Interviewer: The target is a pyridoxamine 5'-phosphate oxidase family protein.

Target sequence: MTTTPMPVLEELSAAEALRLMAGVPVGRVVFTEGALPAIRPVHFVLDDGGIVFRIVGAQRLADGLHNTVVAFQTDEYQADRGDGWTVTATGHATRITDQDEIARLARQLPLPWSDRGHMFRIEPELVTGRRLTR

Starting minibinder sequence: MRRLIERQLAIVQQMQEDNARDFVDNVFPRATTEEARSAVMFNFLRVDDSYSAQITVLRAAIRRQ

Computed backbone of the complex, before any changes:
């Protein structure tokens, strides 16, 4: 038997998962673009339980993303220690079009706002998280 | 009548299956140190979790149709 010690996998509560997500500035939106999978790294903020991010692209990207199911994921991993966590918040993405809301939320995001940017909000319908320890 | 939600579900299910096959066939066998095994396991877990979560939400959305 040459078994390698298996990593310890622990499920996080939704509350703990959201706290971990709040502690990092960048996540990834996982979605479908046309009939193809897509992943976009984004800066984000949490606003009243929703996940707000900006994505840059053509208008048809924004139209196709609006009101679709997406996963939003944040994580940290310490390669030298083999420890890490991952949090996935999944729900429908909706485009923010109200200019007062855009102005308020844009001040919280680190990148300059541009007219090629599209602001989206995910209201989480499912929050899952895992911690991996070696 | 078929809907875009059903099409998205099929795509995500296929991606999950492909990712798991690639992990078993290609990624994990090449991880020969404890550190490498931990890293590839973490990456697999986070990717697979994103697909599982989307599948769960998509299935719930189909039941509401």

All the structures and binding effects we discuss are computed, and none is measured.

What happens with aspartate in place of Glu35, in the binder's second helix?

Designer: The predicted effect is neutral. Glu35 rests against the target's Ala79, while the shorter aspartate forms a salt bridge with the target's Arg134. Trading one loop contact for another seems to gain nothing, so the starting design remains the running best.

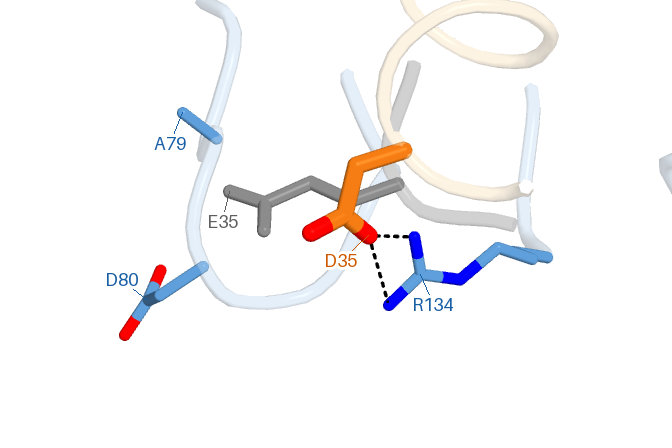
Aspartate in place of Glu35 near Ala79, Asp80 and Arg134, with the old side chain gray, the new one orange and target residues blue. Only one of the repeated predictions is pictured each time, with dashes for its possible hydrogen bonds; a bond that most other predictions lack is treated as absent in the text.

Interviewer: And histidine in place of Asn26, in the first helix?

Designer: The mutant is about as likely to bind, by the model. Neither side chain makes lasting contact with the target, and Asn26 stays.

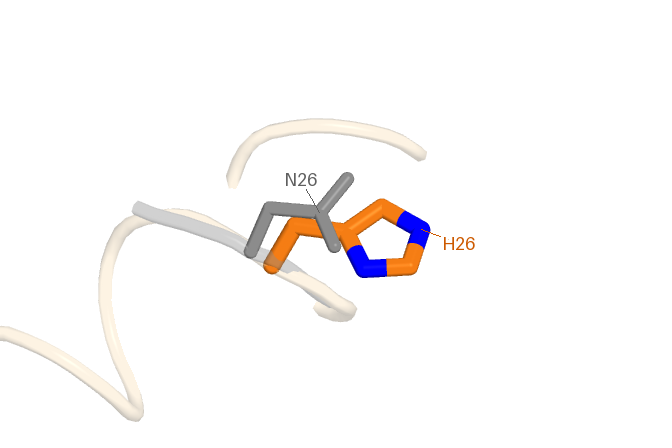
Histidine in place of Asn26, with no target residue close enough to draw.

Interviewer: What about leucine in place of Ile5, near the start of that helix?

Designer: That is expected to help, and the mutant becomes the running best. Neither residue touches the target consistently, so contacts don't explain it. Leucine generally suits a helix better than beta-branched isoleucine, which may matter here.

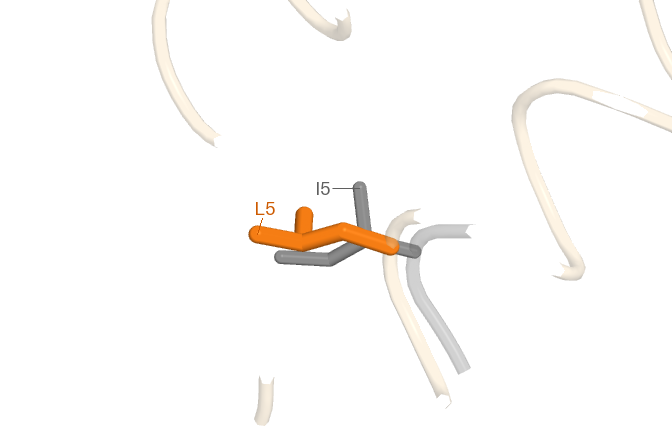
Leucine in place of Ile5, with no target residue within drawing range.

Interviewer: Suppose the second helix takes aspartate in place of Glu34, methionine in place of Ala39 and tyrosine in place of Arg46.

Designer: The predicted effect is strongly negative, and none is kept. In the running best, Glu34 pairs with the target's Arg134, Ala39 packs and makes a backbone hydrogen bond with its Tyr77, and Arg46 forms a salt bridge with its Asp75. The mutant has no reliable placement on the target, and this result alone can't single out a cause.

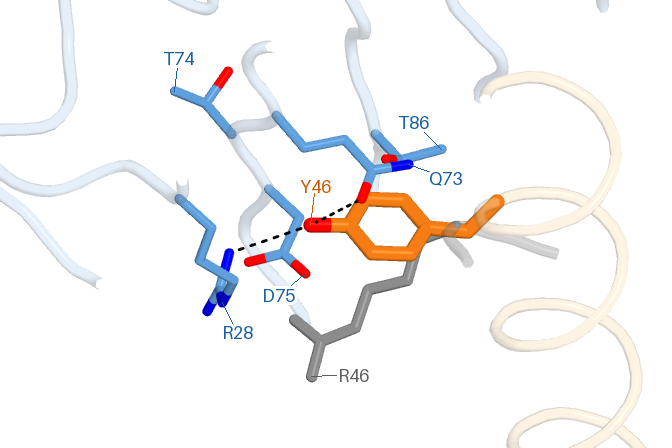
Tyrosine in place of Arg46, with the target's Arg28, Gln73, Thr74, Asp75 and Thr86.

Interviewer: How does asparagine in place of Ala53 fare, further along that helix?

Designer: It is expected to hurt. Alanine sits against the target's Thr90. Asparagine adds packing on the target's Thr88 and Leu126 and a hydrogen bond to its Thr128, but these may not repay the cost of enclosing a polar amide. Ala53 stays.

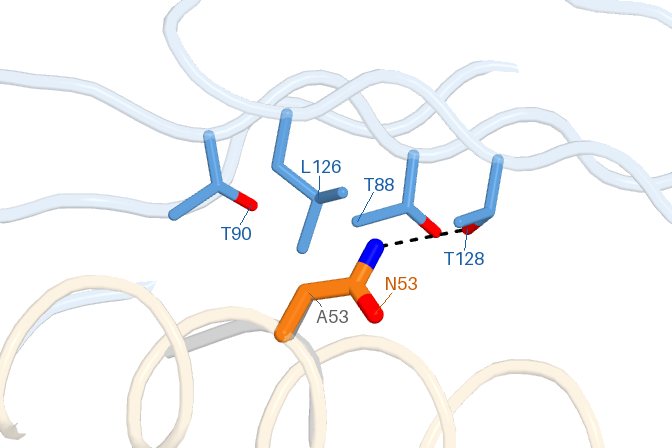
Asparagine in place of Ala53, with the target's Thr88, Thr90, Leu126 and Thr128.

Interviewer: And isoleucine in place of Val47?

Designer: The prediction is essentially unchanged. This second-helix valine only grazes the target's Gln73, and isoleucine finds no consistent partner, so the extra carbon seems to have little to do. It isn't adopted.

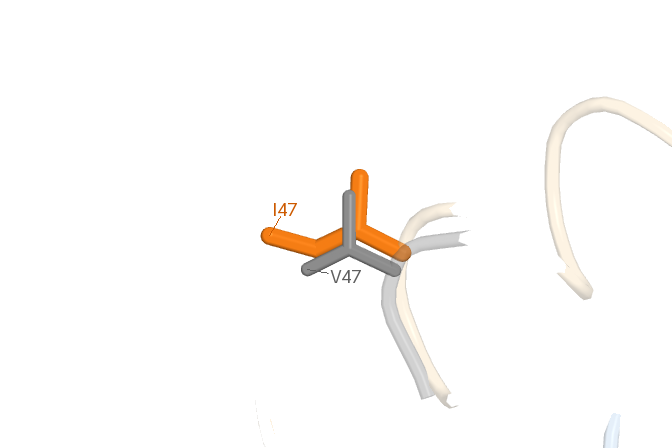
Isoleucine in place of Val47, with no target residue near enough to show.

Interviewer: What does tyrosine in place of Arg46 do alone?

Designer: The mutant is far less likely to bind, by the model, and is dropped. Besides pairing with the target's Asp75, Arg46 packs against its Thr86 and Arg28 and makes a backbone hydrogen bond with its Gln73. Tyrosine alone leaves the binder without a dependable pose. Arginine's charge and flexible reach apparently matter here, despite the like charge on Arg28.

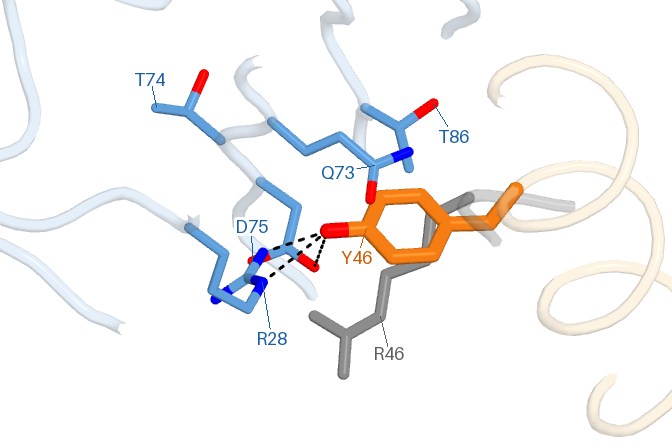
Tyrosine in place of Arg46, beside the target's Arg28, Gln73, Thr74, Asp75 and Thr86.

Interviewer: Take histidine in place of Gln8, methionine in place of Leu45 and glutamine in place of Arg46.

Designer: Together they are expected to hurt, so none carries forward. In the first helix, Gln8's hydrogen bond to the backbone of the target's Val69 gives way to one from histidine to its Thr32. Met45 lies against the target's Arg130, while the binder's Asp49 stops packing there. Gln46 hydrogen-bonds to the target's Asp75 and Thr86 but cannot form a salt bridge. That loss is a plausible cause, though the edits aren't separated.

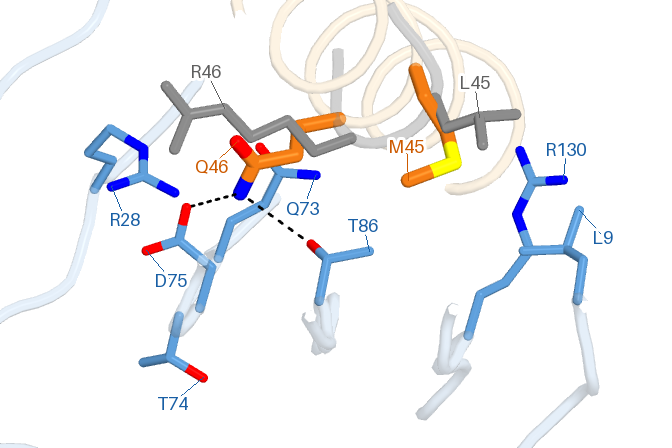
Glutamine in place of Arg46 and methionine in place of Leu45, with target residues including Leu9, Asp75, Thr86 and Arg130.

Interviewer: What about leucine in place of Ser50, in the middle of the second helix?

Designer: The predicted effect is strongly positive, making this the running best. Serine touches the target's Val30, whereas leucine packs against its Gln73, and the whole binder shifts. The binder's Met1 and Leu4 now meet the target's Ala35 loop, while its Gln8 hydrogen bond and Ile11 packing disappear. A larger nonpolar side chain probably fits better against these target strands, though the gain may come from the new pose as a whole.

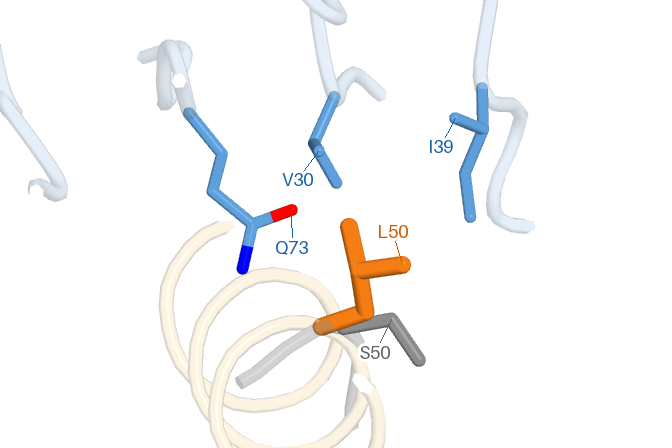
Leucine in place of Ser50 near the target's Val30, Ile39 and Gln73, with the old binder laid onto the new pose.

Interviewer: In this pose, what comes of aspartate in place of Glu35?

Designer: It is expected neither to help nor to hurt. Glutamate now just brushes the target's Tyr77, and aspartate again pairs with its Arg134. Water may compete too well for such a salt bridge to count. Glu35 stays.

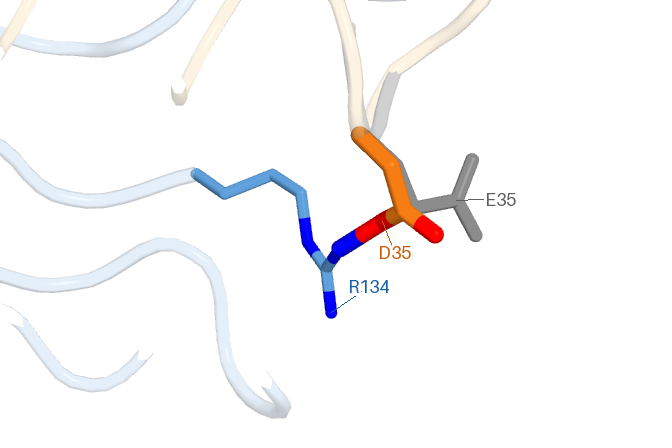
Aspartate in place of Glu35, with the target's Arg134.

Interviewer: And serine in place of Ala53?

Designer: By the model, that mutant is much less likely to bind. Alanine now packs on the target's Val30, whereas serine lies against its Thr88 and hydrogen-bonds to its Thr90. The binder shifts, losing the Met1 and Leu4 contacts and recovering several from the starting design. A hydroxyl seems poorly suited to the nonpolar Val30 site, so alanine is retained.

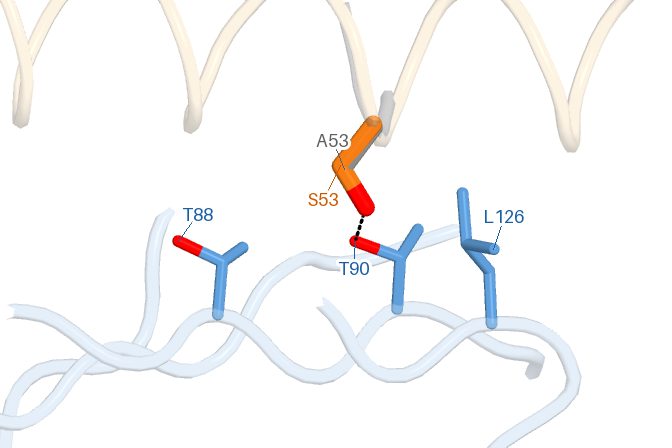
Serine in place of Ala53 near the target's Thr88, Thr90 and Leu126, with the old binder overlaid on the new pose.

Interviewer: What happens with asparagine in place of Asp49, one turn earlier?

Designer: The predicted effect is negative. Aspartate makes a salt bridge with the target's Arg130 and a hydrogen bond to its Thr86. Asparagine has nearly the same shape and still hydrogen-bonds to Arg130, which suggests that the missing charge is what matters. The binder's Leu58 also loses contact with the target's Pro37. Asp49 stays.

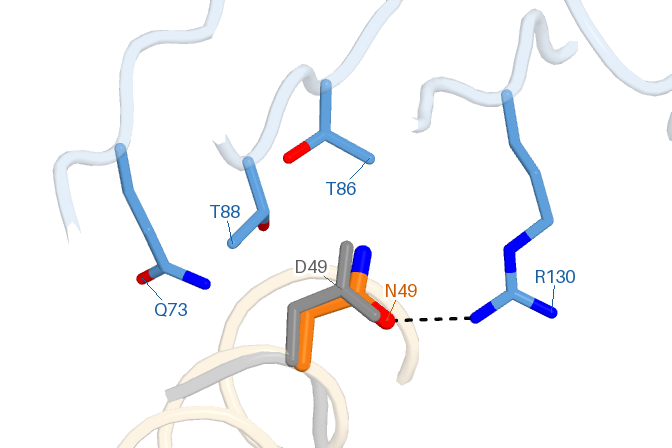
Asparagine in place of Asp49, with the target's Gln73, Thr86, Thr88 and Arg130.

Interviewer: How about methionine in place of Ala60, near the end of the second helix?

Designer: It is expected to hurt and isn't kept. Both residues lean on the target's Val69, so the bulk finds no new partner. Meanwhile the binder's Val57 and Leu58 lose the target's Thr32 and Pro37, respectively. Methionine may be nudging this end of the helix away.

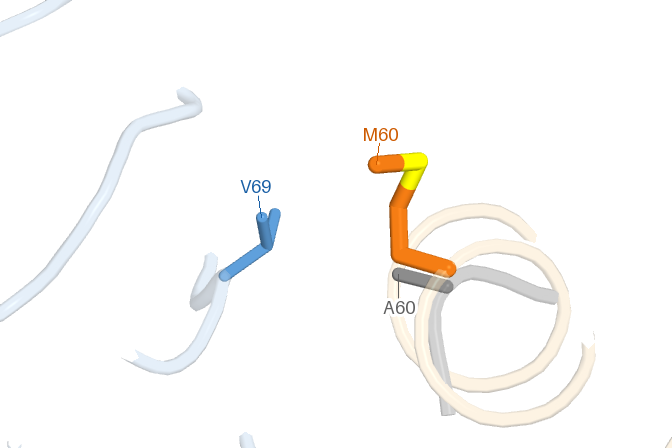
Methionine in place of Ala60, with the target's Val69.

Interviewer: Consider arginine in place of Glu17, aspartate in place of Glu34 and isoleucine in place of Leu45.

Designer: This mutant is more likely to bind, by the model, and becomes the running best with all three edits. Position 17, in the first helix, has no stable target contact either way. Glu34 packs on the target's Thr4, Pro5 and Arg134, which aspartate scarcely reaches, and Ile45 keeps leucine's contact with its Leu9. The binder's Val57 trades the target's Thr32 for Ala71. These contacts don't explain the gain, and no single edit can take the credit.

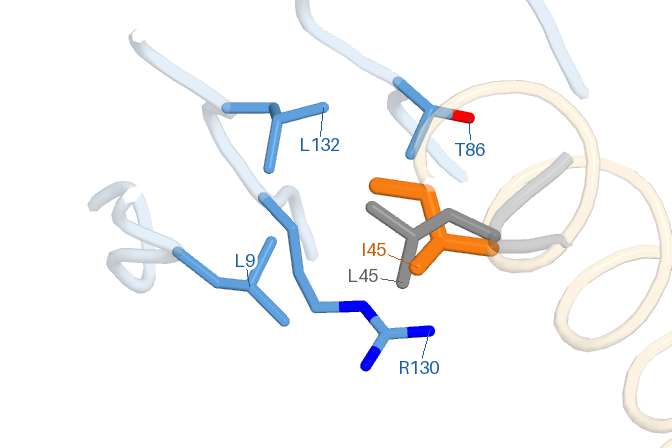
Isoleucine in place of Leu45, with the target's Leu9, Thr86, Arg130 and Leu132.

Interviewer: What of tryptophan in place of Val12, glutamine in place of Asp49 and serine in place of Arg64?

Designer: The combined predicted effect is negative, so the running best stands. Trp12, in the first helix, packs on the target's Pro37, which valine hardly reaches, but the binder's Leu58 loses that contact. Ser64 gives up a faint touch with the target around Asn67. Gln49 hydrogen-bonds to the target's Thr86 and forfeits the salt bridge with its Arg130. That echoes the asparagine result, although the other edits may contribute.

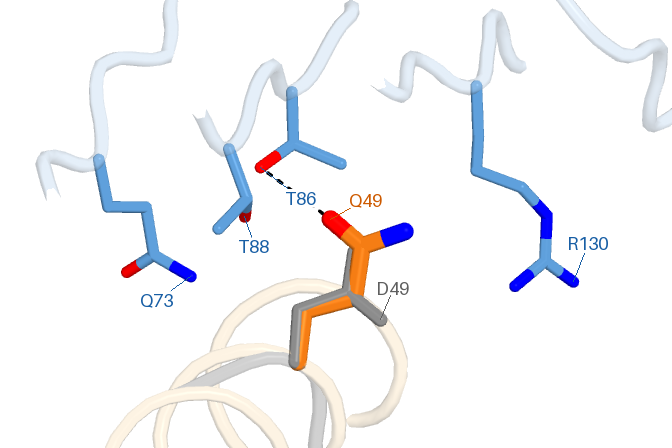
Glutamine in place of Asp49, with the target's Gln73, Thr86, Thr88 and Arg130.

Interviewer: And leucine in place of Gln8, serine in place of Phe28 and asparagine in place of Arg64?

Designer: They are expected to hurt badly, and all are discarded. Leu8 preserves glutamine's packing on the target's Leu36 and Pro37, and Asn64 loses only marginal contacts. Ser28, in the first helix, gives up phenylalanine's packing on the target's Met6, and the binder's Gln54 loses the target's Pro37 and Ile39. Removing the aromatic ring could weaken both the interface and the binder's fold, but that edit isn't isolated.

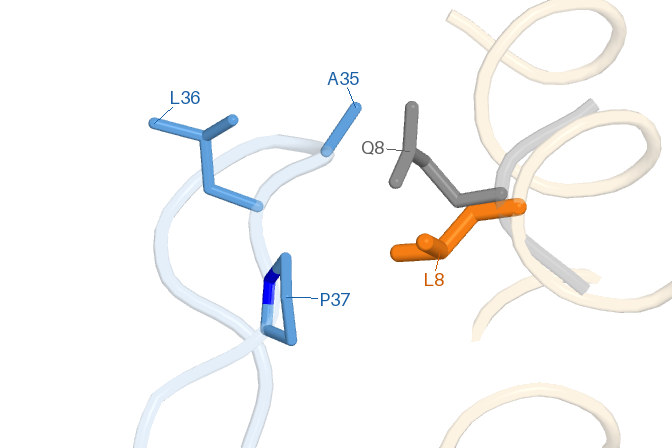
Leucine in place of Gln8, with the target's Ala35, Leu36 and Pro37.

Interviewer: What does methionine in place of Ser38 do, early in the second helix?

Designer: The mutant is no more or less likely to bind, by the model. Serine touches the target's Gly82, and methionine also reaches its Pro7, Tyr77, Leu132, Thr133 and Arg134. The cost of pinning down a flexible side chain may cancel the wider packing. Ser38 stays.

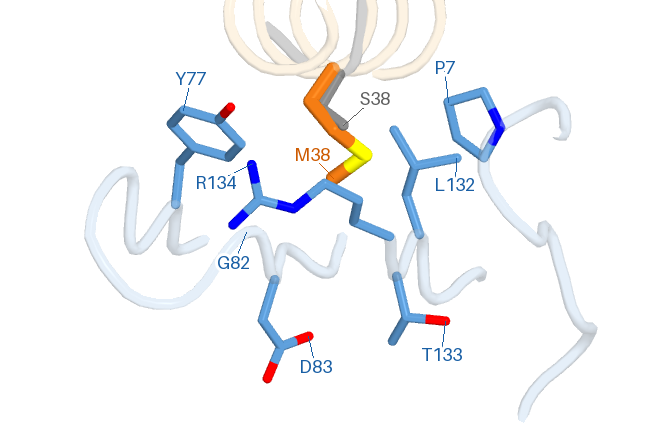
Methionine in place of Ser38, with target residues including Pro7, Tyr77, Gly82, Leu132 and Arg134.

Interviewer: And proline in place of Ala53?

Designer: The predicted effect is sharply negative. Position 53 leaves the target's Val30 for its Thr90 and Leu126, and the pose shifts much as it does with serine, detaching the binder's Met1 and Leu4. Proline lacks the amide hydrogen a helix needs, so it may also distort the backbone. Alanine remains.

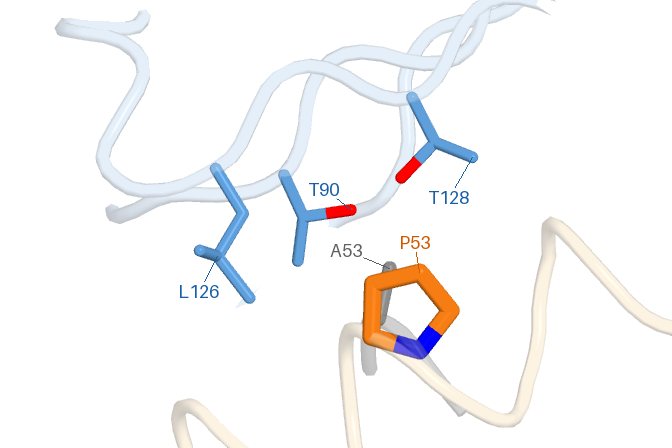
Proline in place of Ala53 near the target's Thr90, Leu126 and Thr128, with the old binder laid onto the new pose.

Interviewer: What about histidine in place of Asp49?

Designer: That is expected to hurt a great deal, and it isn't kept. Histidine hydrogen-bonds to the target's Thr86, Thr88 and Thr128, but the salt bridge with its Arg130 is gone, as is the backbone bond between the binder's Arg46 and the target's Gln73. Again, hydrogen bonds seem a poor substitute for the negative charge, and the ring's bulk may add to the cost.

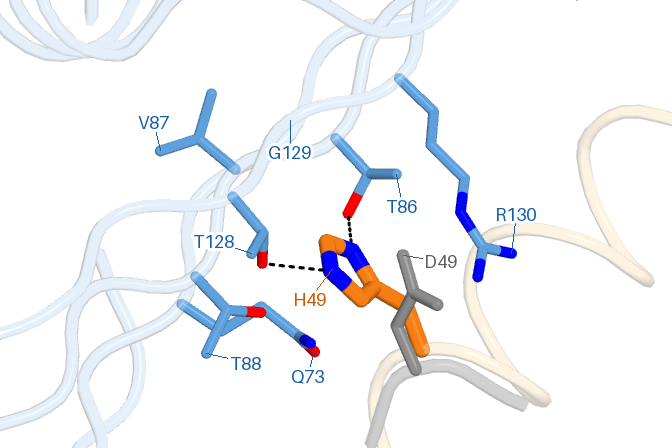
Histidine in place of Asp49, with target residues including Gln73, Thr86, Thr88, Thr128 and Arg130.

Interviewer: Which design is best overall?

Designer: It has leucine in place of Ile5, arginine in place of Glu17, aspartate in place of Glu34, isoleucine in place of Leu45 and leucine in place of Ser50. By the model, it is far more likely to bind than the starting design, and its interface is confidently predicted.

Final sequence: MRRLLERQLAIVQQMQRDNARDFVDNVFPRATTDEARSAVMFNFIRVDDLYSAQITVLRAAIRRQ

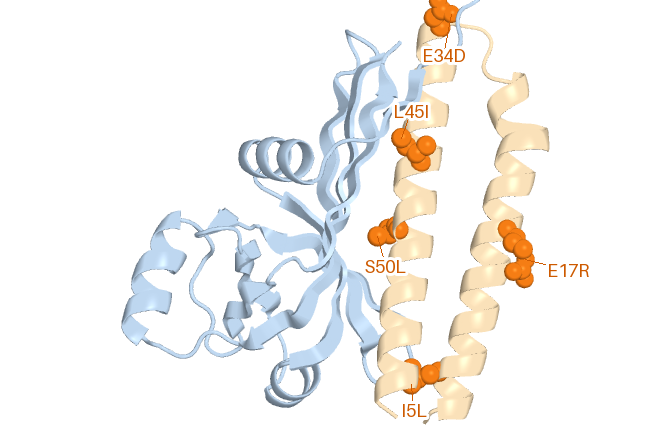
The final complex, with the target pale blue, the binder pale orange and side chains that differ from the start as orange spheres.

Interviewer: So what does this target want from a binder?

Designer: The predictions favor a helix laid along the target's strands, with matched charges: binder Arg46 against target Asp75, and binder Asp49 against target Arg130. Beside them, they favor nonpolar leucine at binder position 50, on the target's Ile39 and Gln73, and small, helix-friendly alanine at 53, on its Val30. Alanine also beats methionine at 60.

Further packing comes from binder Phe42 around the target's Tyr77 and Trp85, Ile45 on its Leu9, and Val57 near its Val30 and Ala71, though none is probed alone. At the binder's N-terminal end, Met1, Leu4 and Leu5 cover the target's Ala35 loop.

The predictions argue against removing either central charge, putting a polar residue or proline at 53, or adding bulk at 60. Extra contacts from positions 35 and 38 bring no predicted gain, and new hydrogen bonds at 49 or 53 don't make up for what is lost.